Recognition of a helical surface on a UPF0033 domain by an antibody Fv

A protein surface that mixes hydrocarbon with polar and charged groups poses a double problem. A partner must cover the nonpolar patches closely enough to displace water, while giving any polar group it buries a substitute for the water it loses. The surface considered here belongs to a UPF0033 domain-containing protein from Comamonadaceae, and the binder is an antibody Fv. All structures and outcomes below are predictions from models, and none has been tested by experiment.

Target sequence: MSGPNHNQRETPANQATPELDARGLGSPLPVLRAHRAMRELLPGEQLRVLTSHPQTVTEFQLLAKHVPGCELLSQEEREGSFVHLLLRRR

Starting Fv: VH: QVQLVQSGAEVKKPGASVKVSCKASGYIRMILVVHWVRQAPGQRLEWMGDIFPYFDVQGYNQKFKGRVTITRDTSASTAYMELSSLRSEDTAVYYCAREDLISLDSWGQGTLVTVSS VL: DIVMTQSPLSLPVTPGEPASISCRSRQSLLDSNGLNSLAWYLQKPGQSPQLLIYKVSNRASGVPDRFSGSGSGTDFTLKISRVEAEDVGVYYCFQLGRKPYTFGGGTKLEIK

The predicted pose of the binder on its target:
């Protein structure tokens, strides 16, 4: 079976988490792009999203709170950027 | 700051439906989660449901399941609440409010819906 | 549903005196991060509710520092250090953590 996560040609135990670079994009684009990318994942797969604005911390929490099938595992700030780790539940 | 403006007061007969609108203006329209809350005369505030308009995802209070429908028109930055099969006990002021994850921080002015024979 | 119980139901206060309003939730409002999604609203006569306090103890923008909130878990308190005439209205606690979201029954603050 192939999907976005397998385009890196790695086995499940050592596969890199897919990454969506949404830095430089203004609201609502980071959340919209992340949701679209999540729909292409299999249940149990993760997505790492990079964003530029602190507002996205709240926006991704709202996504996870209200949109079924999307879970927010972690959020980290790294030098001028924010990193959101999402899990596809459905 | 987001501002919420609701449609005007309505008078309805039992069995009818009512649809209240809530128009948002301001900076972050497309990320708004909009809630509907009602207040019957002399009663507490009561949460009815919500919508995340950009994803068209709703949550409902089970008390109103089957009678309430929350929708949106993203091009008009407007959310709607429709309550069907109206009863006299549905007489209330209906509010929309914006969620910022931690609170309902902006409220519409309220829409009085009166249900009488 | 998380039942929210307020006391007192009616609170007559002499201007300049303190006031205290209690809110108790039937279930803990703590989330997995140790945070409580508990807010306080004031509804002045003829007006929409307005946010006073969010996350138990944080004052909303423009709210005077005579308002303070405290508590955790199931027991929460709103205090007004010195009541003014403009504080008249009904105070509601509200939980925004678990659907269906629920309000307390309200506390009507009146000037004696």
């Amino acid at each position: 079976m192939s999907g976005p996560n397998h385009n890196q040609r790695e086995t499940p135990a050592n596969q890199a988490t897919p990454e969506l670079d949404a830095r430089g994009l203004g609201s609502p684009l980071p959340v919209l792009r992340a949701h679209r990318a999540m729909r292409e994942l299999l249940p149990g797969e993760q997505l790492r999203v990079l964003t530029s604005h602190p507002q996205t911390v709240t926006e991704f929490q709202l996504l996870a709170k209200h949109v079924p099938g999307c879970e927010l595992l972690s959020q980290e700030e790294r030098e001028g950027s924010f990193v959101h780790l999402l899990l596809r539940r459905r | 700051q987001v501002q919420l403006v609701q449609s005007g007061a309505e008078v309805k007969k039992p069995g009818a439906s009512v649809k209240v609108s809530c128009k948002a203006s301001g900076y972050i329209r497309m990320i708004l989660v909009v809630h509907w809350v009602r207040q019957a005369p002399g009663q507490r505030l009561e949460w009815m449901g919500d919508i995340f308009p950009y994803f068209d995802v709703q949550g409902y209070n089970q008390k109103f399941k089957g009678r309430v429908t929350i929708t949106r028109d993203t091009s008009a930055s407007t959310a709607y609440m429709e309550l069907s099969s109206l009863r006299s006990e549905d007489t209330a002021v209906y509010y929309c409010a914006r969620e910022d994850l931690i609170s309902l921080d902006s409220w519409g002015q309220g829409t009085l819906v009166t249900v009488s024979s | 549903d998380i039942v929210m119980t307020q006391s007192p139901l009616s609170l007559p206060v002499t201007p300049g005196e303190p006031a205290s309003i209690s809110c108790r939730s039937r279930q803990s409002l703590l989330d997995s991060n140790g945070l409580n999604s508990l807010a306080w609203y004031l509804q002045k006569p003829g007006q929409s509710p307005q946010l006073l306090i969010y996350k138990v103890s944080n004052r909303a923008s423009g709210v005077p520092d005579r308002f303070s909130g405290s508590g955790s878990g199931t027991d929460f308190t709103l205090k007004i250090s010195r009541v003014e005439a403009e504080d008249v209205g009904v105070y509601y606690c509200f939980q925004l953590g678990r659907k269906p979201y629920t309000f307390g029954g309200g506390t009507k603050l009146e000037i004696k």

Binder residues carry the prefix H: for the heavy chain or L: for the light chain, and are numbered sequentially along each chain rather than by an antibody convention. Residues without a prefix belong to the target, so H66 is a target histidine.

The site is largely helical. It offers nonpolar side chains such as V31, L32, L62 and L63 alongside the polar or charged H35, Q55, T58, E59, K65 and H66, with S27, P28, V67 and P68 in adjoining loops. Each step makes one replacement in the incumbent, the best design up to that point, and is judged against it.

1. The binder with L:K99H is predicted to bind the target less avidly than the incumbent. The lysine, in CDR-L3, only grazes H66, and the histidine finds no lasting contact. Elsewhere, H:L101 loses its packing against L62. That loss may contribute, but the contacts do not show how so peripheral a replacement brings it about. The lysine stays.

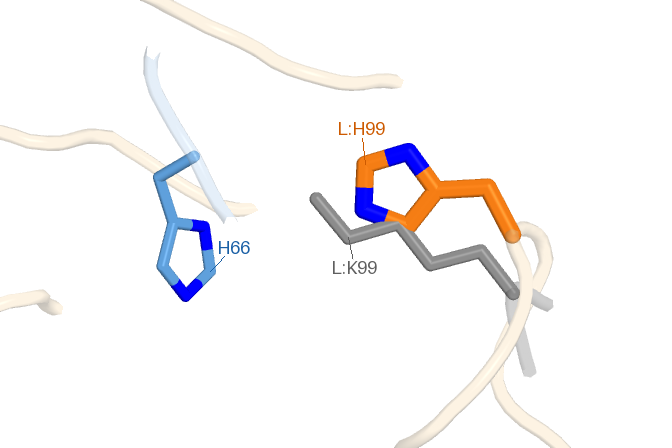
The site of L:K99H near target H66, with the old side chain in gray, the new one in orange and target residues in blue. Dashes in these pictures mark polar contacts in a single prediction; the discussion ignores those that don't recur across predictions.

2. Introducing H:E99H is expected to lower binding to the target sharply. This CDR-H3 glutamate lies against L62, forms a salt bridge with K65 and makes a hydrogen bond to H66. With histidine, the model finds no reliable placement for the binder. An imidazole ring has neither the negative charge nor the shape of glutamate, and probably cannot serve the same partners. The replacement is discarded.

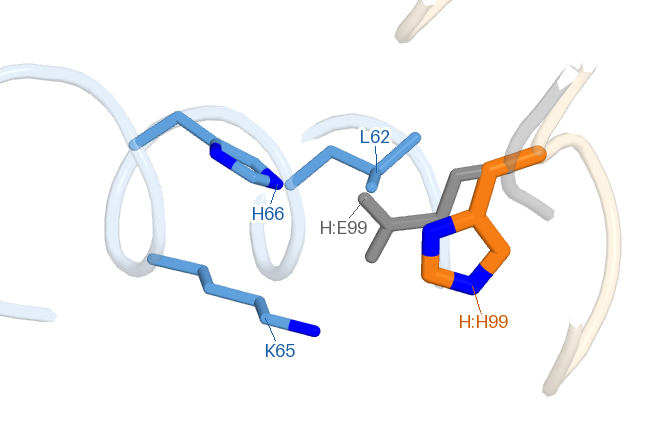
H:E99H laid onto the earlier design's pose, with target L62, K65 and H66.

3. Computed for H:I31V: essentially unaltered binding to the target. The isoleucine, in CDR-H1, rests on P28 and E59, whereas valine, one carbon smaller, keeps no steady hold on the target. The neighboring H:L32 gains contact with E59 and L62, while H:L101 leaves T58. The gains and losses appear to cancel, and the incumbent keeps its isoleucine.

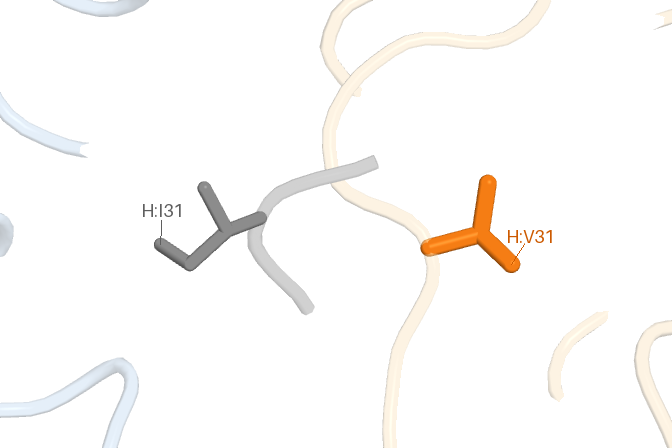
H:I31V with the old binder laid onto the new pose, where no target residue is near enough to be drawn.

4. The binder with H:V33L should, by prediction, bind far less avidly than the incumbent. The CDR-H1 valine sits against H66, and with leucine the complex has no dependable geometry. Both side chains are hydrocarbon, which points to shape as the cause: leucine reaches farther and branches later, and there may be no room for it. Valine is retained.

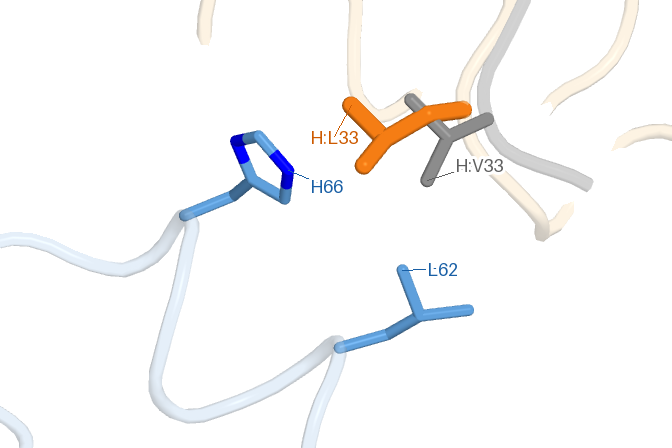
The site of H:V33L, with target L62 and H66.

5. Introducing H:V57N is predicted to lower binding to the target. This CDR-H2 valine covers V67 and P68, a nonpolar stretch of target loop. The asparagine variant cannot be placed with confidence, so its contacts are unknown. A reasonable inference is that its amide matches this patch poorly, giving up water without receiving hydrogen bonds from the hydrocarbon opposite. The incumbent stands.

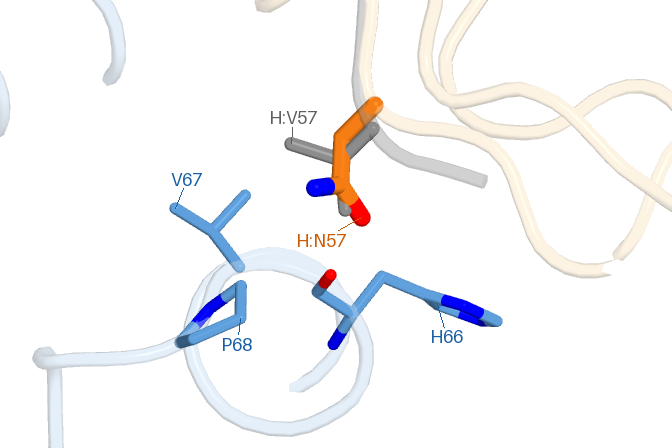
The site of H:V57N, with target H66, V67 and P68.

6. Computed for H:F55D: much weaker binding to the target. The phenylalanine, also in CDR-H2, lies among V31, L32, H35, L63 and V67, a mostly hydrophobic cluster. With aspartate, no trustworthy pose emerges. The replacement removes a broad nonpolar surface and offers a strongly hydrated carboxylate that would be costly to bury here. It is not kept.

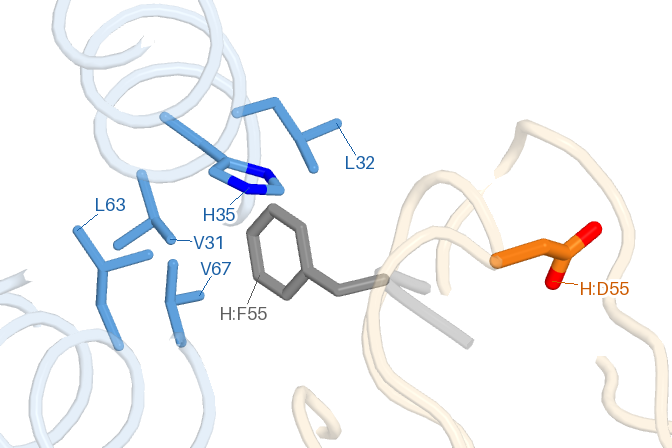
The site of H:F55D, with target V31, L32, H35, L63 and V67.

7. The binder with H:E99S is expected to bind far less avidly than the incumbent. The glutamate's contacts with L62, K65 and H66 give way to an uncertain pose. Serine can form hydrogen bonds, but it is uncharged and probably too short to span the distance. A small polar group thus serves no better than the ring of step 2, and glutamate remains.

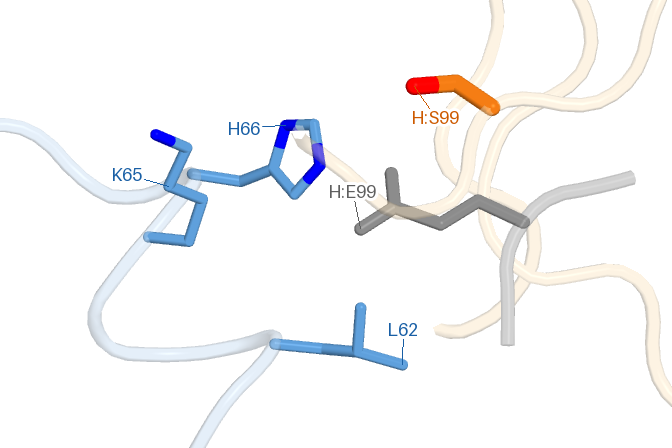
The site of H:E99S, with target L62, K65 and H66.

8. Introducing H:F55L is predicted to raise binding to the target. Leucine preserves the contacts with V31, L32 and H35 and gives up those with L63 and V67. In the same loop, H:F52 parts from H66 and V67, and H:Y54 from L32. These losses do not themselves explain an improvement. Possibly the smaller, more flexible side chain keeps the needed hydrophobic character while seating more easily than a rigid ring. This variant becomes the incumbent.

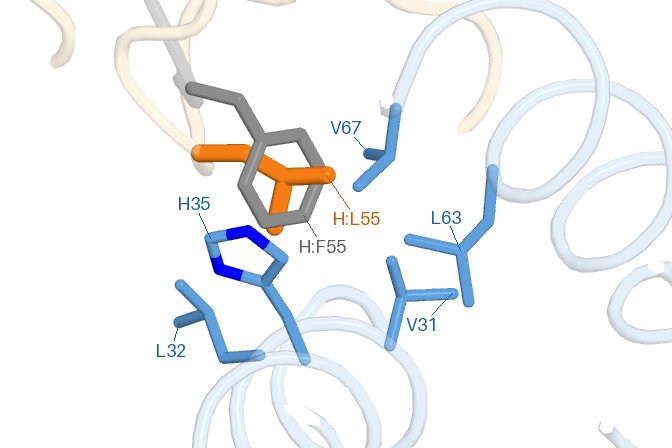
The site of H:F55L, with target V31, L32, H35, L63 and V67.

9. Computed for H:L55H: weaker binding to the target. Where leucine meets V31, L32 and H35, histidine instead makes a hydrogen bond to S27 and lies against P28. The binder shifts on the target, and H:V57 loses V67. The new hydrogen bond apparently does not repay the abandoned packing. Together with steps 6 and 8, this suggests that the cluster prefers a nonpolar partner, and leucine is retained.

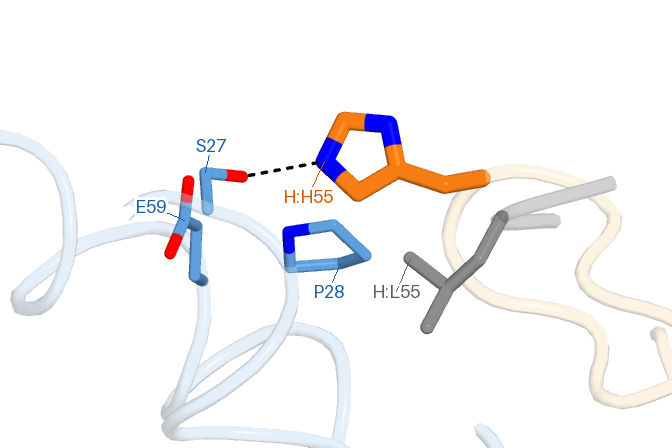
H:L55H with the old binder laid onto the new pose, showing target S27, P28 and E59.

10. The binder with H:F52Y is predicted to bind far less avidly than the incumbent. This CDR-H2 phenylalanine now rests on L62, and the tyrosine variant has no well-defined placement. The only chemical difference is a hydroxyl at the tip of the ring, which may collide with its surroundings or be buried without a partner. Phenylalanine stays.

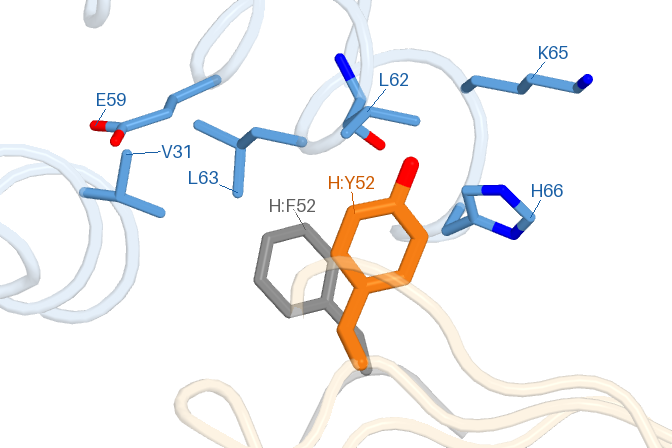
H:F52Y laid onto the earlier design's pose, with target V31, E59, L62, L63, K65 and H66.

11. Introducing H:I31V, this time alongside H:L55, is expected to raise binding to the target. In this background neither isoleucine nor valine makes steady contact. H:L32 gains packing on L62, while the backbone of H:R29 loses a hydrogen bond to S27, so the effect is probably indirect, through the seating of CDR-H1. In step 3 the isoleucine had contacts to lose, which may be why the same replacement was neutral there. The variant becomes the incumbent, carrying H:F55L and H:I31V.

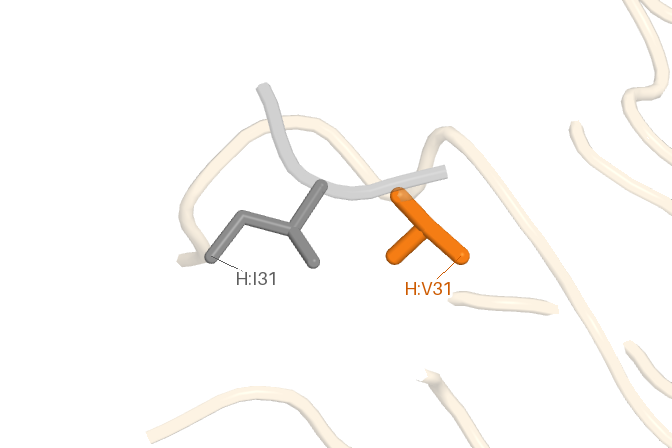
The site of H:I31V, with no target residue close enough to be drawn.

12. Computed for H:E99Q: much weaker binding to the target. Glutamine is almost the same size as glutamate and keeps both the packing on L62 and the hydrogen bond to H66, but the salt bridge with K65 disappears. H:L55 also loses V31, and H:L101 loses T58 and L62. Because the shape is so nearly conserved, the comparison implicates the charge, which may also steady the surrounding interface. Glutamate is kept.

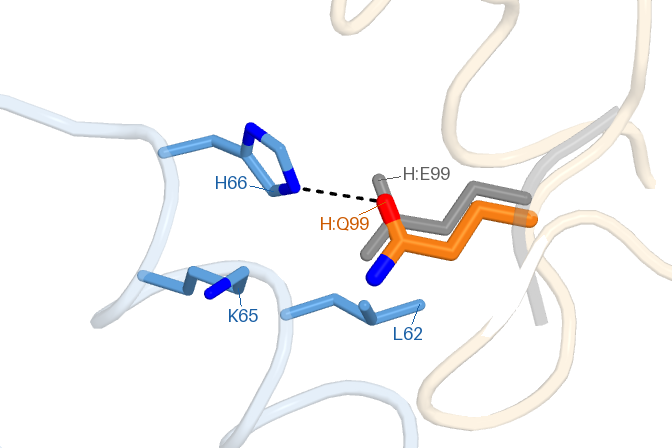
The site of H:E99Q, with target L62, K65 and H66.

13. The binder with H:Y54E is modelled as binding less avidly than the incumbent. Tyrosine and glutamate both touch P28 from this CDR-H2 position, so the contacts alone do not account for the decline. Aromatic faces generally pack well against proline rings, and a flexible, charged chain is plausibly a poorer cover. The replacement is dropped.

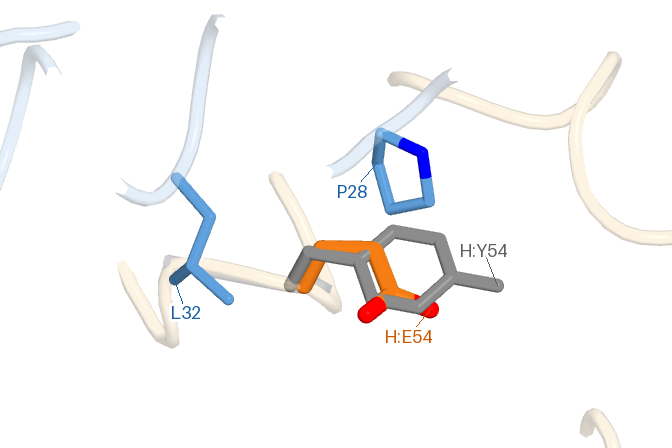
The site of H:Y54E, with target P28 and L32.

14. Introducing H:E99D is predicted to lower binding to the target steeply. Aspartate keeps the negative charge but is one methylene shorter, and the model no longer settles on a credible pose. Its carboxylate presumably falls short of K65 and H66, with less hydrocarbon to lay against L62. Read with steps 2, 7 and 12, this suggests that the position needs charge and reach together. The incumbent is unchanged.

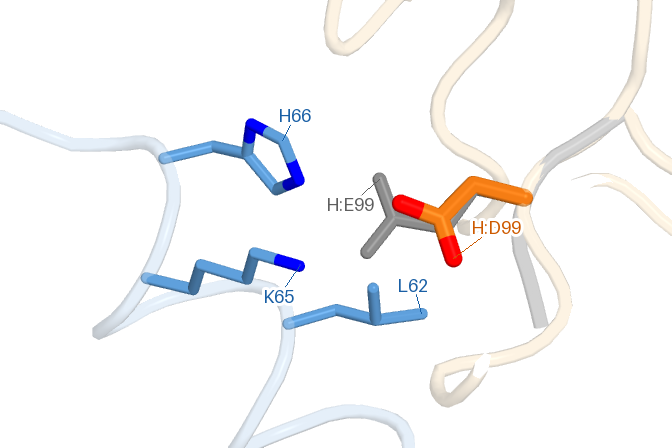
H:E99D laid onto the earlier design's pose, with target L62, K65 and H66.

15. Computed for H:V33H: much weaker binding to the target. In place of the valine's close approach to H66, the variant yields only an uncertain arrangement. Histidine and the leucine of step 4 differ in polarity but are both larger than valine, so limited space is the simplest explanation for the two results. Valine remains.

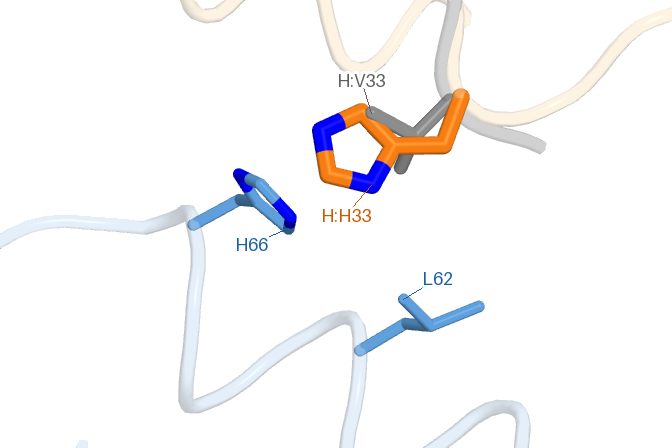
H:V33H laid onto the earlier design's pose, with target L62 and H66.

16. The binder with H:V57I is expected to bind less avidly than the incumbent. Isoleucine touches V67 just as valine does, and H:R29 gains packing and a backbone hydrogen bond at S27. However, H:F52 loses L62, H:L55 loses V31 and H:L101 loses T58. The extra carbon may nudge the binder away from these nonpolar contacts. With step 5, this suggests that size matters here as well as polarity, and valine is retained.

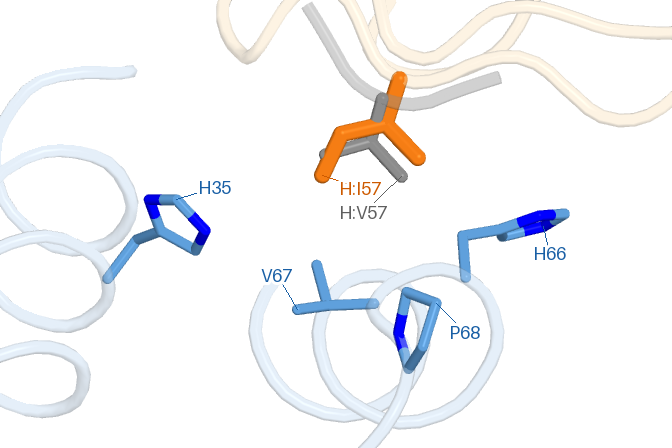
The site of H:V57I, with target H35, H66, V67 and P68.

17. Introducing H:D100W is predicted to raise binding to the target greatly. The CDR-H3 aspartate merely brushes T58, whereas tryptophan spreads across Q55, T58, E59 and L62. H:R29 gains packing on S27 and P28, and H:V33 on L62, while H:F52 loses L62, H:L55 loses V31 and H:L101 loses Q61. The broad indole probably covers helical surface that the aspartate left unused, including the hydrocarbon portions of polar side chains. Removing a negative charge near E59 may also help, although this step cannot separate the two effects. The variant becomes the incumbent.

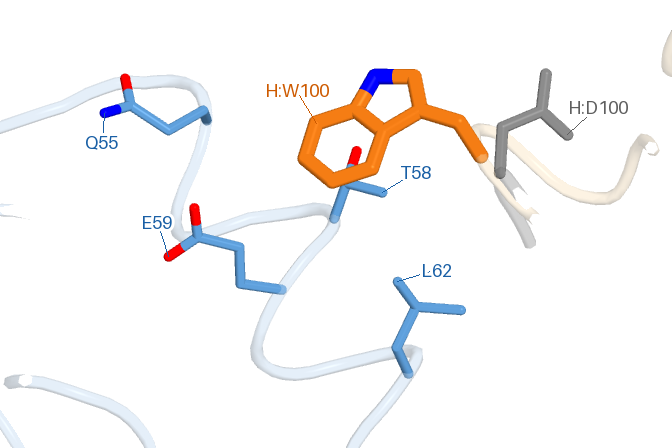
The site of H:D100W, with target Q55, T58, E59 and L62.

The best design overall combines H:I31V, H:F55L and H:D100W with an unchanged light chain. It is predicted to bind far better than the starting Fv, and its interface is modelled with confidence.

Final Fv: VH: QVQLVQSGAEVKKPGASVKVSCKASGYIRMVLVVHWVRQAPGQRLEWMGDIFPYLDVQGYNQKFKGRVTITRDTSASTAYMELSSLRSEDTAVYYCAREWLISLDSWGQGTLVTVSS VL: DIVMTQSPLSLPVTPGEPASISCRSRQSLLDSNGLNSLAWYLQKPGQSPQLLIYKVSNRASGVPDRFSGSGSGTDFTLKISRVEAEDVGVYYCFQLGRKPYTFGGGTKLEIK

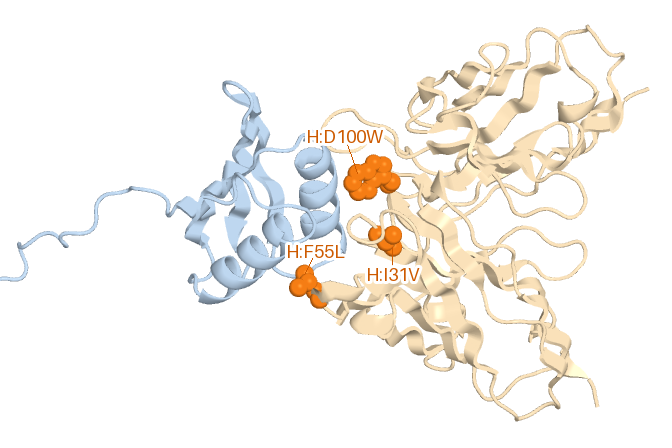
The final complex, with the target in pale blue, the binder in pale orange and side chains that differ from the start as orange spheres.

The predictions favor a binder that pairs one exactly placed charge with well-fitted nonpolar packing, mostly from the heavy chain. In CDR-H3, they favor glutamate at H:99, long enough to cross L62 and engage K65 and H66, and a broad aromatic side chain, tryptophan, at H:100 over Q55, T58, E59 and L62. The light chain adds a backbone hydrogen bond from L:L96 to K65.

Around this center, the favored side chains are leucine at H:55 against L32 and H35, tyrosine at H:54 against P28 and L32, and phenylalanine at H:52 and valine at H:57 against V67. In CDR-H1, a compact valine suits H:33 beside L62 and H66. Valine at H:31 appears to help indirectly, and only in the design that already carries H:L55.

The models argue against shortening or neutralizing H:E99, enlarging H:V33 or H:V57, adding a hydroxyl to H:F52, placing polar or charged groups at H:55 or H:57, and exchanging H:Y54 for an acid or L:K99 for histidine. On this surface, extra bulk is favored where a side chain leaves the target uncovered, as at H:100, and disfavored where a small one already fits.